Side-chain changes in a minibinder against the pilus assembly protein PilZ

The target was the pilus assembly protein PilZ from Sphingomonadaceae, or possibly one domain of it. Its site comprised a face of β-strands, the adjoining loops and the C-terminal region. The starting design, an 80-residue helical minibinder, met this surface with its second helix, its third helix and the loop between them.

Target sequence: MSIASALGFRSRPDARQGGSRTRVLLQASLLANGRPMRVHLLDLSGSGALGHGDDPPQPGEIVWLVCKGSEILARTAWVRGNRFGLAFDTALPSAKLGPLLSEGRRALEAGGQTPAFA

Starting design: SLAALKARMRELMREFKALVAKYGDANDENVTAIEIYVDYMLGAGEPGEPGSAPPSEEEMAEAVRLFKRFIDAYVAKKQQ

The predicted pose of the binder on its target:
Amino acid sequence: MSIASALGFRSRPDARQGGSRTRVLLQASLLANGRPMRVHLLDLSGSGALGHGDDPPQPGEIVWLVCKGSEILARTAWVRGNRFGLAFDTALPSAKLGPLLSEGRRALEAGGQTPAFA
Amino acid sequence: SLAALKARMRELMREFKALVAKYGDANDENVTAIEIYVDYMLGAGEPGEPGSAPPSEEEMAEAVRLFKRFIDAYVAKKQQ
């Protein structure tokens, strides 16, 4: 499945790091209450993320966001239905954020080239 | 226009949901992922949608093309 065109396929976020969000599609897990919960990240910045999950965390809950080999400490800033906002405890440095954004873009591009049936 | 592109995206989503129901794929991982994304793109920047900015016309046009390509590939595979 490809959603790569939804982000315009630009090589960089629309705004400066730490203050702008980039649309992504990343499969991830939240480690809350000792159990992983599968989620998708739909929006990512240096300071937080917007996610979707069938069993989202509770507002205020501290979670570990596990995504593509990175583990990020976050607080659940809000929950609305199946969507939730995470605020990262410490802003992500560019060295950590860049690969995640590239992976989120690449996953969208690969989805467009990847057969839904394989 | 952005409104026209969103209308086209909603039309594609209706078509896709009918196909998913026909083939019984509601719980397929790729199906759920694309539906989550399309819903996000349709709602981004709307009143009452926290944490999102509206997509540009260019962004939405690419999303529409991407979703159409996904639907076409989905149909092609199911007809084999």
């Amino acid at each position: 499945m490809s959603i790569a065109s939804a982000l315009g396929f630009r090589s960089r976020p629309d705004a400066r790091q730490g203050g702008s969000r980039t649309r992504v599609l990343l499969q991830a897990s939240l480690l809350a209450n000792g159990r992983p919960m599968r989620v998708h990240l739909l929006d990512l910045s240096g300071s937080g993320a917007l996610g979707h999950g069938d069993d989202p965390p509770q507002p205020g809950e501290i979670v570990w966001l596990v995504c593509k080999g990175s583990e990020i400490l976050a607080r659940t800033a809000w929950v609305r239905g199946n969507r939730f906002g995470l605020a990262f405890d410490t802003a992500l440095p560019s060295a950590k954020l860049g690969p995640l954004l590239s992976e989120g873009r690449r996953a969208l591009e690969a989805g467009g080239q990847t057969p839904a049936f394989a | 226009s952005l409104a026209a592109l969103k209308a086209r995206m909603r039309e594609l989503m209706r078509e896709f949901k009918a196909l998913v129901a026909k083939y019984g794929d509601a719980n397929d991982e790729n199906v759920t992922a694309i539906e989550i994304y399309v819903d996000y793109m349709l709602g981004a920047g709307e009143p009452g949608e926290p944490g999102s900015a509206p997509p540009s016309e260019e962004e939405m046009a690419e999303a529409v093309r991407l979703f159409k390509r996904f639907i076409d590939a989905y149909v092609a595979k199911k007809q084999q």

Every structure and every change in binding described here was computed, and none was measured. Each mutant was built on, and compared with, the best design so far, termed the incumbent. All changes were made in the binder.

1. The loop change A53S was predicted to leave binding about the same. Binder A53 hydrogen-bonded to target R23 through its backbone, and serine kept this bond, as might be expected of a contact that needs no particular side chain. The pose shifted, bringing binder F70 against target G111 and breaking the backbone bond from binder P54 to R23. The starting design remained the incumbent.

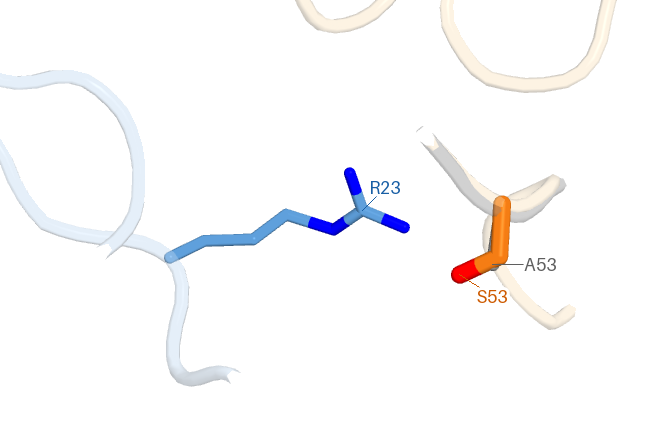
A53S beside target R23, with the old side chain in gray, the new one in orange and target residues in blue. Here and below, any dashes link polar atoms that lie close in one sampled model; the discussion ignores those that don't recur across predictions.

2. Q79A, at the end of helix 3, also made no appreciable difference to predicted binding and was not kept. Neither glutamine nor alanine had a steady contact with the target. The pose moved and binder P54 again lost its bond to target R23, which suggested that this bond mattered little.

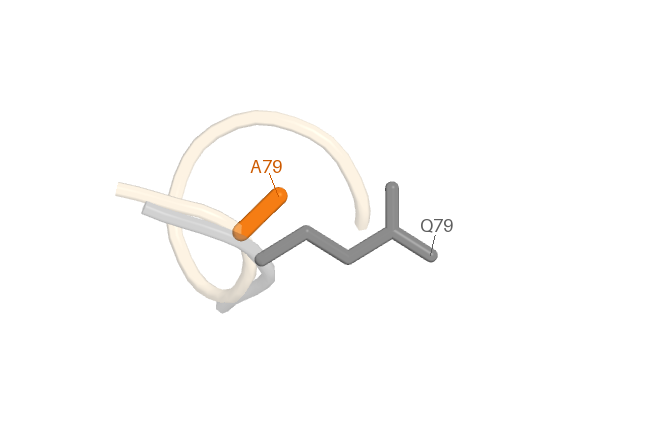
Q79A, with the old binder laid onto the new pose and no target residue close enough to be drawn.

3. Together, N30I, Y37F, A44D and P50G were predicted to weaken binding, and the mutant was discarded. In the incumbent, binder N30 hydrogen-bonded to the backbone of target A116, Y37 had no steady partner, A44 grazed target R23, and P50 rested on target W78 and R80. The mutant could not be placed reliably on the target, so its contacts were unknown and no single change could be blamed.

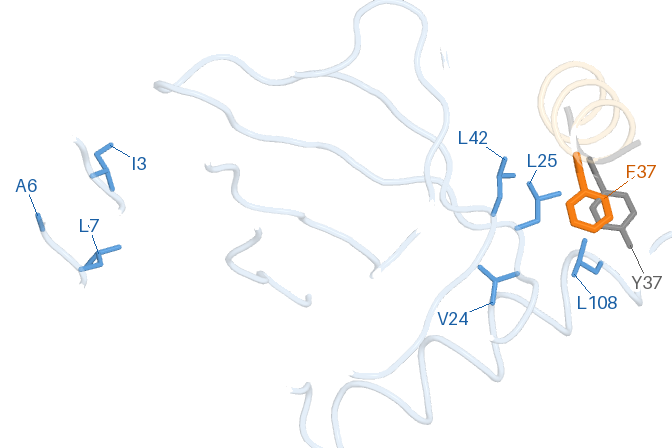
Y37F, with target residues including V24, L25, L42 and L108.

4. A33K, in helix 2, was predicted to weaken binding greatly and was rejected. The alanine had only brushed target H40, and the lysine mutant had no dependable pose. A long, positively charged side chain may have been hard to accommodate so close to the strands of an arginine-rich surface.

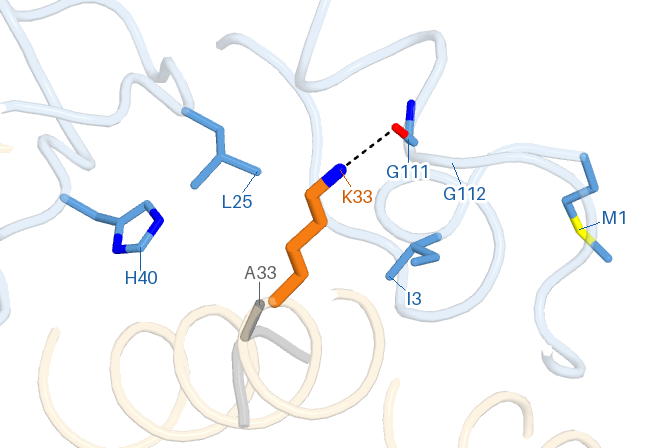
A33K, with target residues including L25, H40, G111 and G112.

5. L66I, in helix 3, was predicted to strengthen binding. The leucine had made no steady contact, whereas the isoleucine packed against L108 in a target helix. Isoleucine branches nearer the backbone, and this shape may have presented its hydrophobic surface better. The pose shifted, the bond from binder P54 to target R23 disappeared, and binder E62 approached the like-charged target E109. Despite that possible repulsion, the mutant became the incumbent.

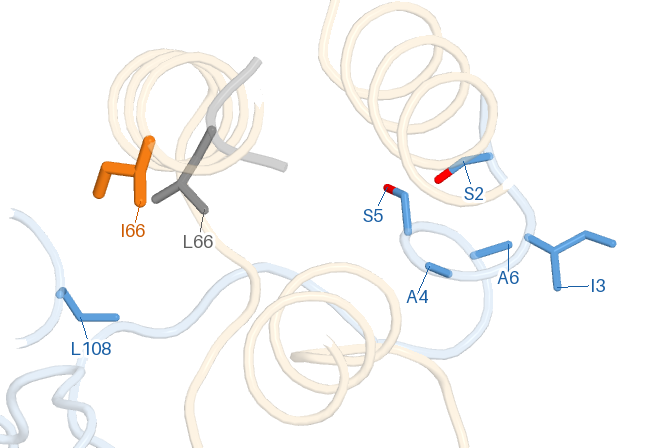
L66I, with target L108 and residues S2 to A6.

6. With N30F, in helix 2, binding was predicted to weaken. Binder N30 by now only skimmed target F117, while the phenylalanine packed against target A107, A116 and F117. Binder E62 also moved away from target E109. Both differences looked favorable, so the contacts did not explain the result. The asparagine was retained.

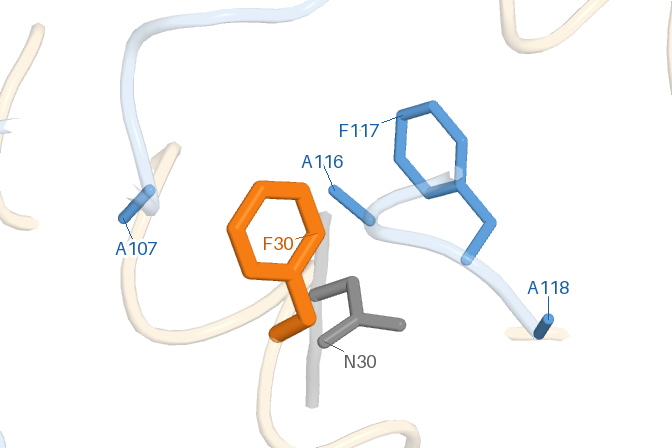
N30F, with target A107, A116, F117 and A118.

7. The combination of N30I, Y40P, A44I and A73M was predicted to weaken binding severely, and it was dropped. Binder N30, A44 and A73 had made only marginal contacts, but binder Y40 had hydrogen-bonded to target R23 and D43 and packed against target R23, L42, L50 and R83. No credible pose emerged for the mutant. Proline lacks both the ring surface and the hydroxyl of tyrosine and tends to disrupt helices, making Y40P a likely cause, although it was not tested alone.

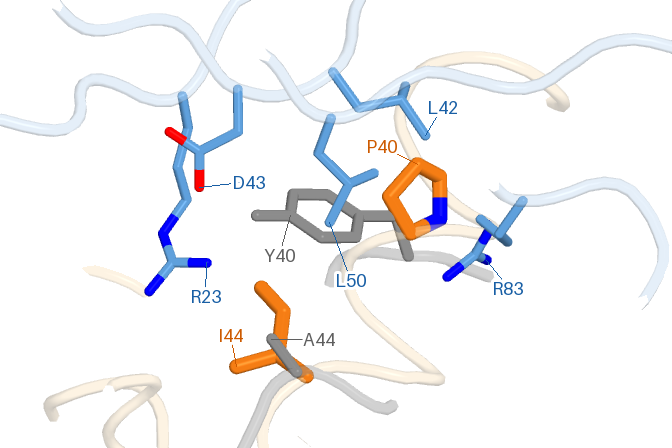
Y40P and A44I, laid onto the earlier design's pose, with target R23, L42, D43, L50 and R83.

8. Shortening a helix 2 side chain through I36A was predicted to strengthen binding. The alanine packed against target L42 and H52, just as the isoleucine had, so the contacts offered no clear reason for the gain. A methyl group was apparently sufficient for this patch of the strands in this background. The change was carried forward.

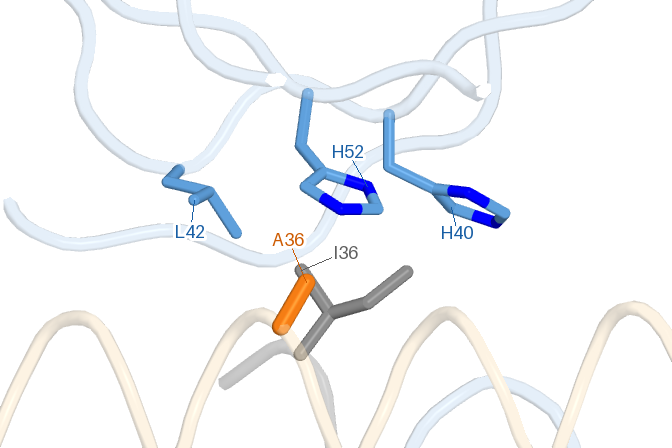
I36A, with target H40, L42 and H52.

9. M41D, also in helix 2, was predicted to weaken binding sharply and was not adopted. The methionine had packed against target R23, and the aspartate formed a salt bridge with it instead. In the shifted pose, binder N30 bonded to target H40 and binder Y37 reached R23. However, binder A36 left target L42, binder Y40 lost its hydrogen bond to R23, and binder D39 lost a backbone bond to target R83. The new charge pair seemed a poor exchange for the packing and bonds it displaced.

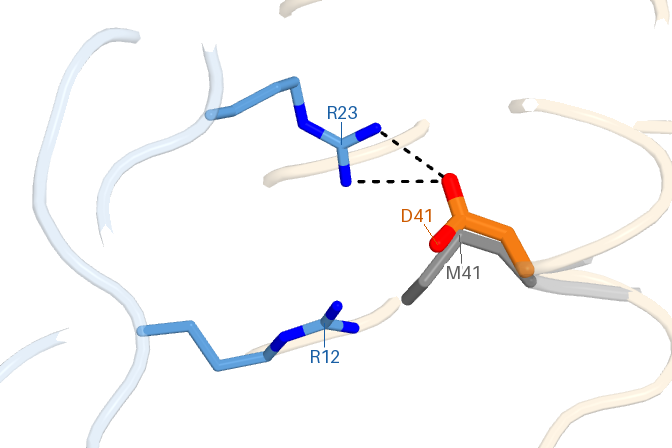
M41D, with the old binder laid onto the new pose and target R12 and R23.

10. Y37F, made on its own, was predicted to strengthen binding and gave a new incumbent. The tyrosine had come to rest on target L108, and the phenylalanine kept that contact while adding target R23 and L42. Removing the hydroxyl probably let the ring settle into a largely nonpolar space. Binder E49 gained a salt bridge with target R80, while binder A36 lost touch with L42. The same change had been part of mutant 3, showing how a combination can conceal a useful member.

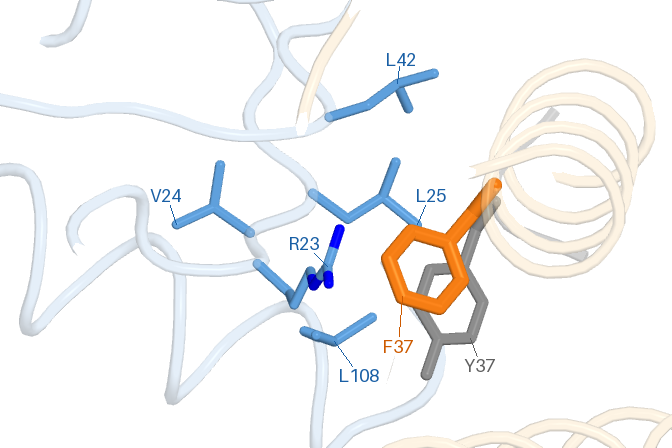
Y37F, with target R23, V24, L25, L42 and L108.

11. A33S, A36I, D39E and G43D, all in helix 2, were jointly predicted to strengthen binding, and all were kept. Alanine 33 had packed against target L25 and H40, whereas serine both packed against and hydrogen-bonded to H40. The restored isoleucine at 36 added target L42 to the contact with target H52. Binder E39 made a backbone bond to target R83, which the aspartate had only grazed. Binder D43 packed against R83 and formed a salt bridge with it, where glycine had made no steady contact. Elsewhere, binder F37 gained target L25 and binder E29 stopped packing on H40. Small polar and acidic groups plausibly suited the histidine and arginine, but the credit could not be divided among the changes.

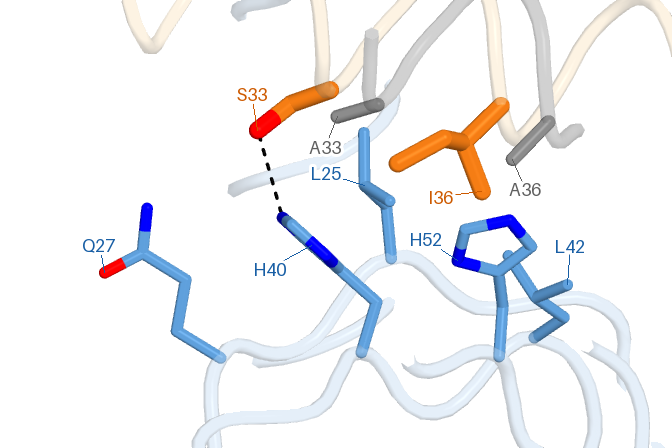
A33S and A36I, with target L25, Q27, H40, L42 and H52.

12. A mutant bearing E29D, D43S, E49D and E59Q was predicted to bind far more weakly and was set aside. Binder position 29 kept its salt bridge with target R38, but serine at 43 offered target R83 only a hydrogen bond. The shorter D49 gave up the bridges to target R80 and R83, and the neutral Q59 gave up packing and a bridge with target R23. As the pose moved, binder F37 left target R23 and L42, and binder Y40 traded packing on target D43 for R83. The pattern suggested that the acids needed both charge and reach, though none was tested separately.

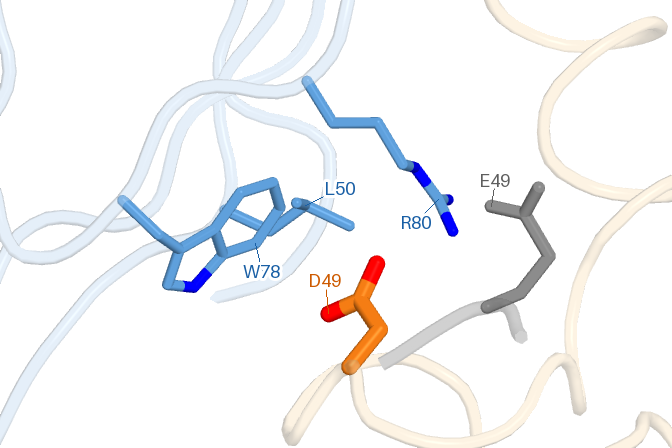
E49D, with the old binder laid onto the new pose and target L50, W78 and R80.

13. Predicted binding was essentially unchanged by N30S, and the incumbent stood. The asparagine had packed against target G112, and the serine lay against the neighboring Q113. Either small polar residue seemed acceptable beside this target loop, in contrast to the phenylalanine tried earlier.

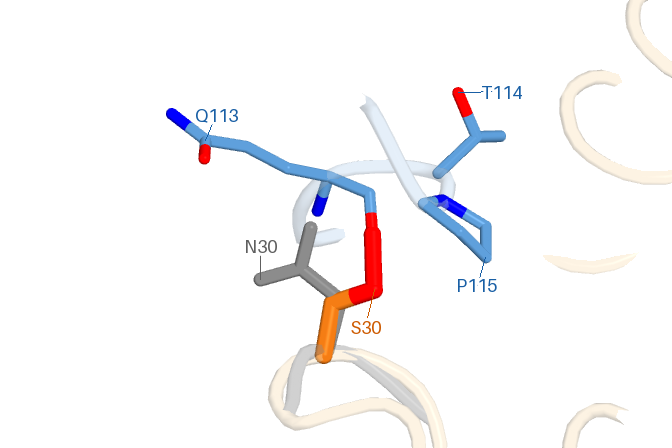
N30S, with the old binder laid onto the new pose and target Q113, T114 and P115.

14. A26E, in the loop before helix 2, was predicted to have no appreciable effect and was not retained. Neither residue made steady contact with the target. Extra negative charge apparently brought no benefit without a basic partner in reach.

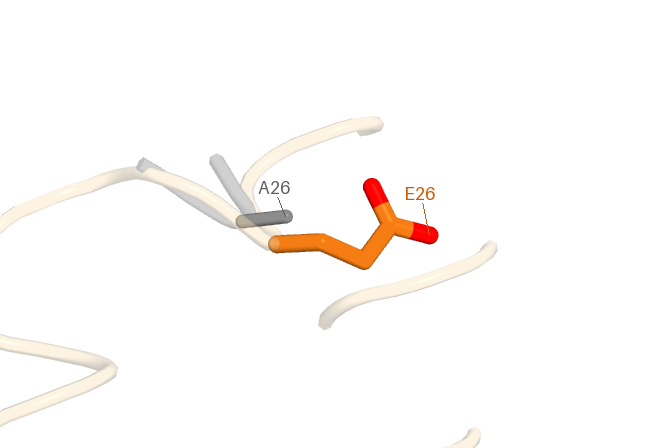
A26E, with no target residue close enough to be drawn.

15. The loop change G51A was predicted to weaken binding. The glycine had lightly touched target R21, L50 and W78, while the alanine packed against W78 and made a backbone bond to R21. At the same time, binder P50 lost W78, and binder F37 and Y40 lost their packing on target R23. The added methyl group may have displaced the proline and disturbed the surrounding fit, and the glycine was kept.

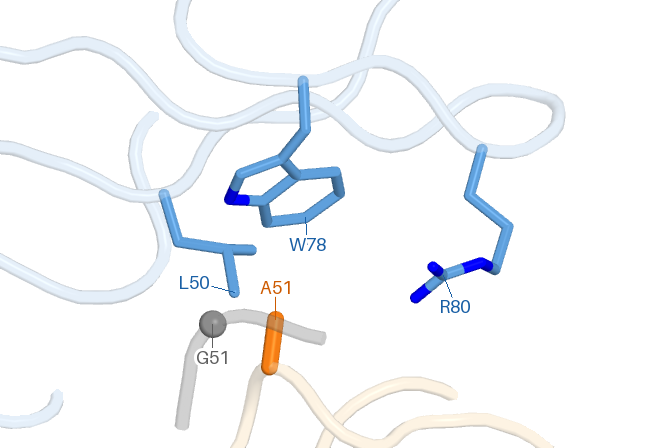
G51A, with target L50, W78 and R80.

16. Binding was predicted to weaken greatly when E29W, S33I, Y40W and G48E were combined, and the mutant was rejected. The original residues had supplied, in order, the salt bridge to target R38, the hydrogen bond to target H40, the bonds and packing around target R23 and D43, and a backbone bond to target R80. The mutant's pose was too uncertain to interpret. Every replacement was larger, so crowding was plausible, but it could not be traced to one position.

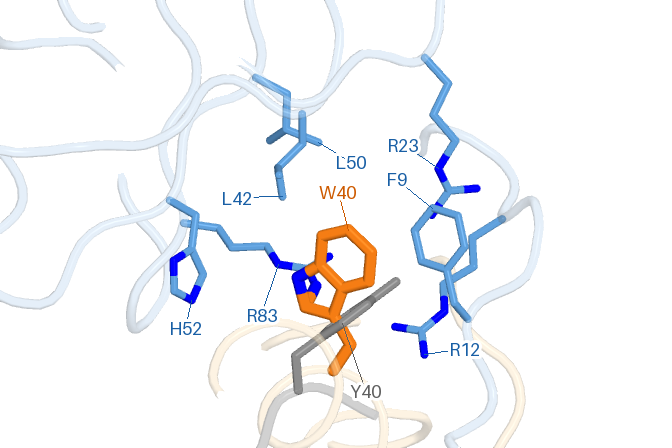
Y40W, with target residues including R23, L42, L50, H52 and R83.

17. N30V, A44D, E49P and P50G were together predicted to weaken binding substantially and were not carried forward. Position 30 went from packing on target G112 to skimming T114, and position 44 lost its slight contact with target R23. Proline at 49 packed against target W78 but sacrificed the salt bridges to target R80 and R83, while glycine at 50 held neither W78 nor R80. The shifted pose brought binder Y40 onto R83 and binder P55 onto R23, but removed the backbone bonds of binder E39 and G48 and the contact of binder F37 with R23. Moving the proline along the loop probably could not replace the original pairing of acid and ring, although the other changes may have contributed.

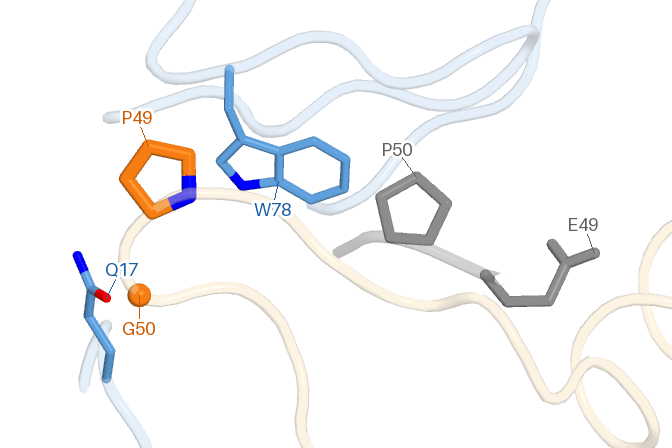
E49P and P50G, with the old binder laid onto the new pose and target Q17 and W78.

18. I36L was predicted to weaken binding, so the isoleucine stayed. The leucine kept target H52 but packed against H40 in place of L42. Binder F37 also lost L42, and binder Y40 lost its packing on target R23. Since alanine had earlier served well here, the likely difficulty was the placement of leucine's branched tip, rather than any need for bulk.

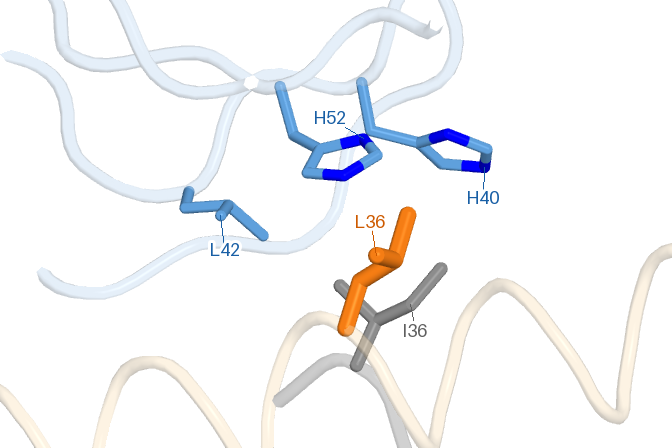
I36L, with target H40, L42 and H52.

19. I66G was predicted to weaken binding greatly and was discarded. Glycine removed the packing against target L108, the pose shifted, and binder Y40 no longer packed against target R23. Glycine may also have destabilized helix 3. Taken with the earlier gain over leucine, this suggested that position 66 needed a hydrophobic side chain shaped to reach L108.

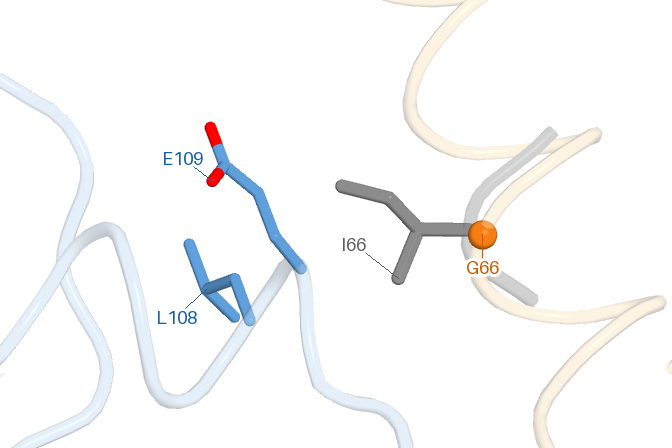
I66G, with target L108 and E109.

The best design overall was mutant 11, which had a confidently modelled interface and was predicted to bind far more strongly than the starting design. It carried A33S, Y37F, D39E, G43D and L66I, with position 36 returned to its original isoleucine.

Final design: SLAALKARMRELMREFKALVAKYGDANDENVTSIEIFVEYMLDAGEPGEPGSAPPSEEEMAEAVRIFKRFIDAYVAKKQQ

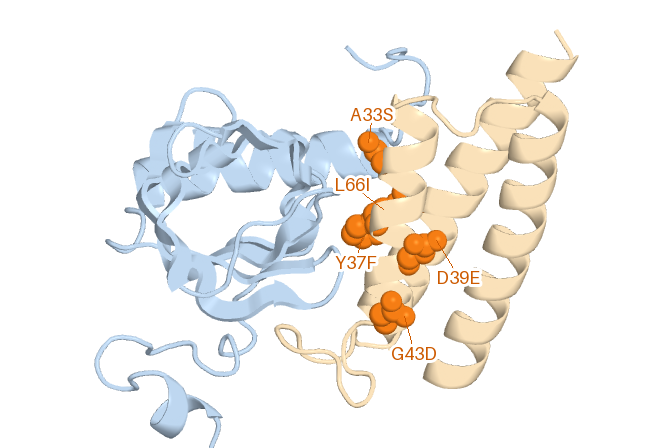
The final complex, with the target in pale blue, the binder in pale orange and the side chains that differ from the start as orange spheres.

The predictions favored a closely fitted hydrophobic center. Its best-supported features were phenylalanine at binder position 37, against target R23, L25, L42 and L108, and isoleucine at 66, against L108. Tyrosine at 40 linked target R23, L42, D43 and L50, though it was never changed alone, and methionine at 41 was preferred to an acid beside R23. Position 36 accepted alanine or isoleucine over target L42 and H52, while position 33 suited a small residue, such as a serine bonding to target H40.

Around this center, the predictions favored acids placed to reach the target's arginines: binder E29 for R38, D43 for R83, E49 for R80 and R83, and E59 for R23. The evidence for these came from combined changes, and binder E62, which paired with target R105, was not varied. In the loop, the preferred arrangement was proline at 50 against target W78 and R80, followed by glycine at 51.

The predictions disfavored lysine at 33, phenylalanine at 30, leucine at 36, aspartate at 41, alanine at 51 and glycine at 66. They also argued against pursuing a new contact for its own sake, since an added salt bridge or packing surface repeatedly accompanied weaker predicted binding when the existing fit around target R23 and L42 was disturbed.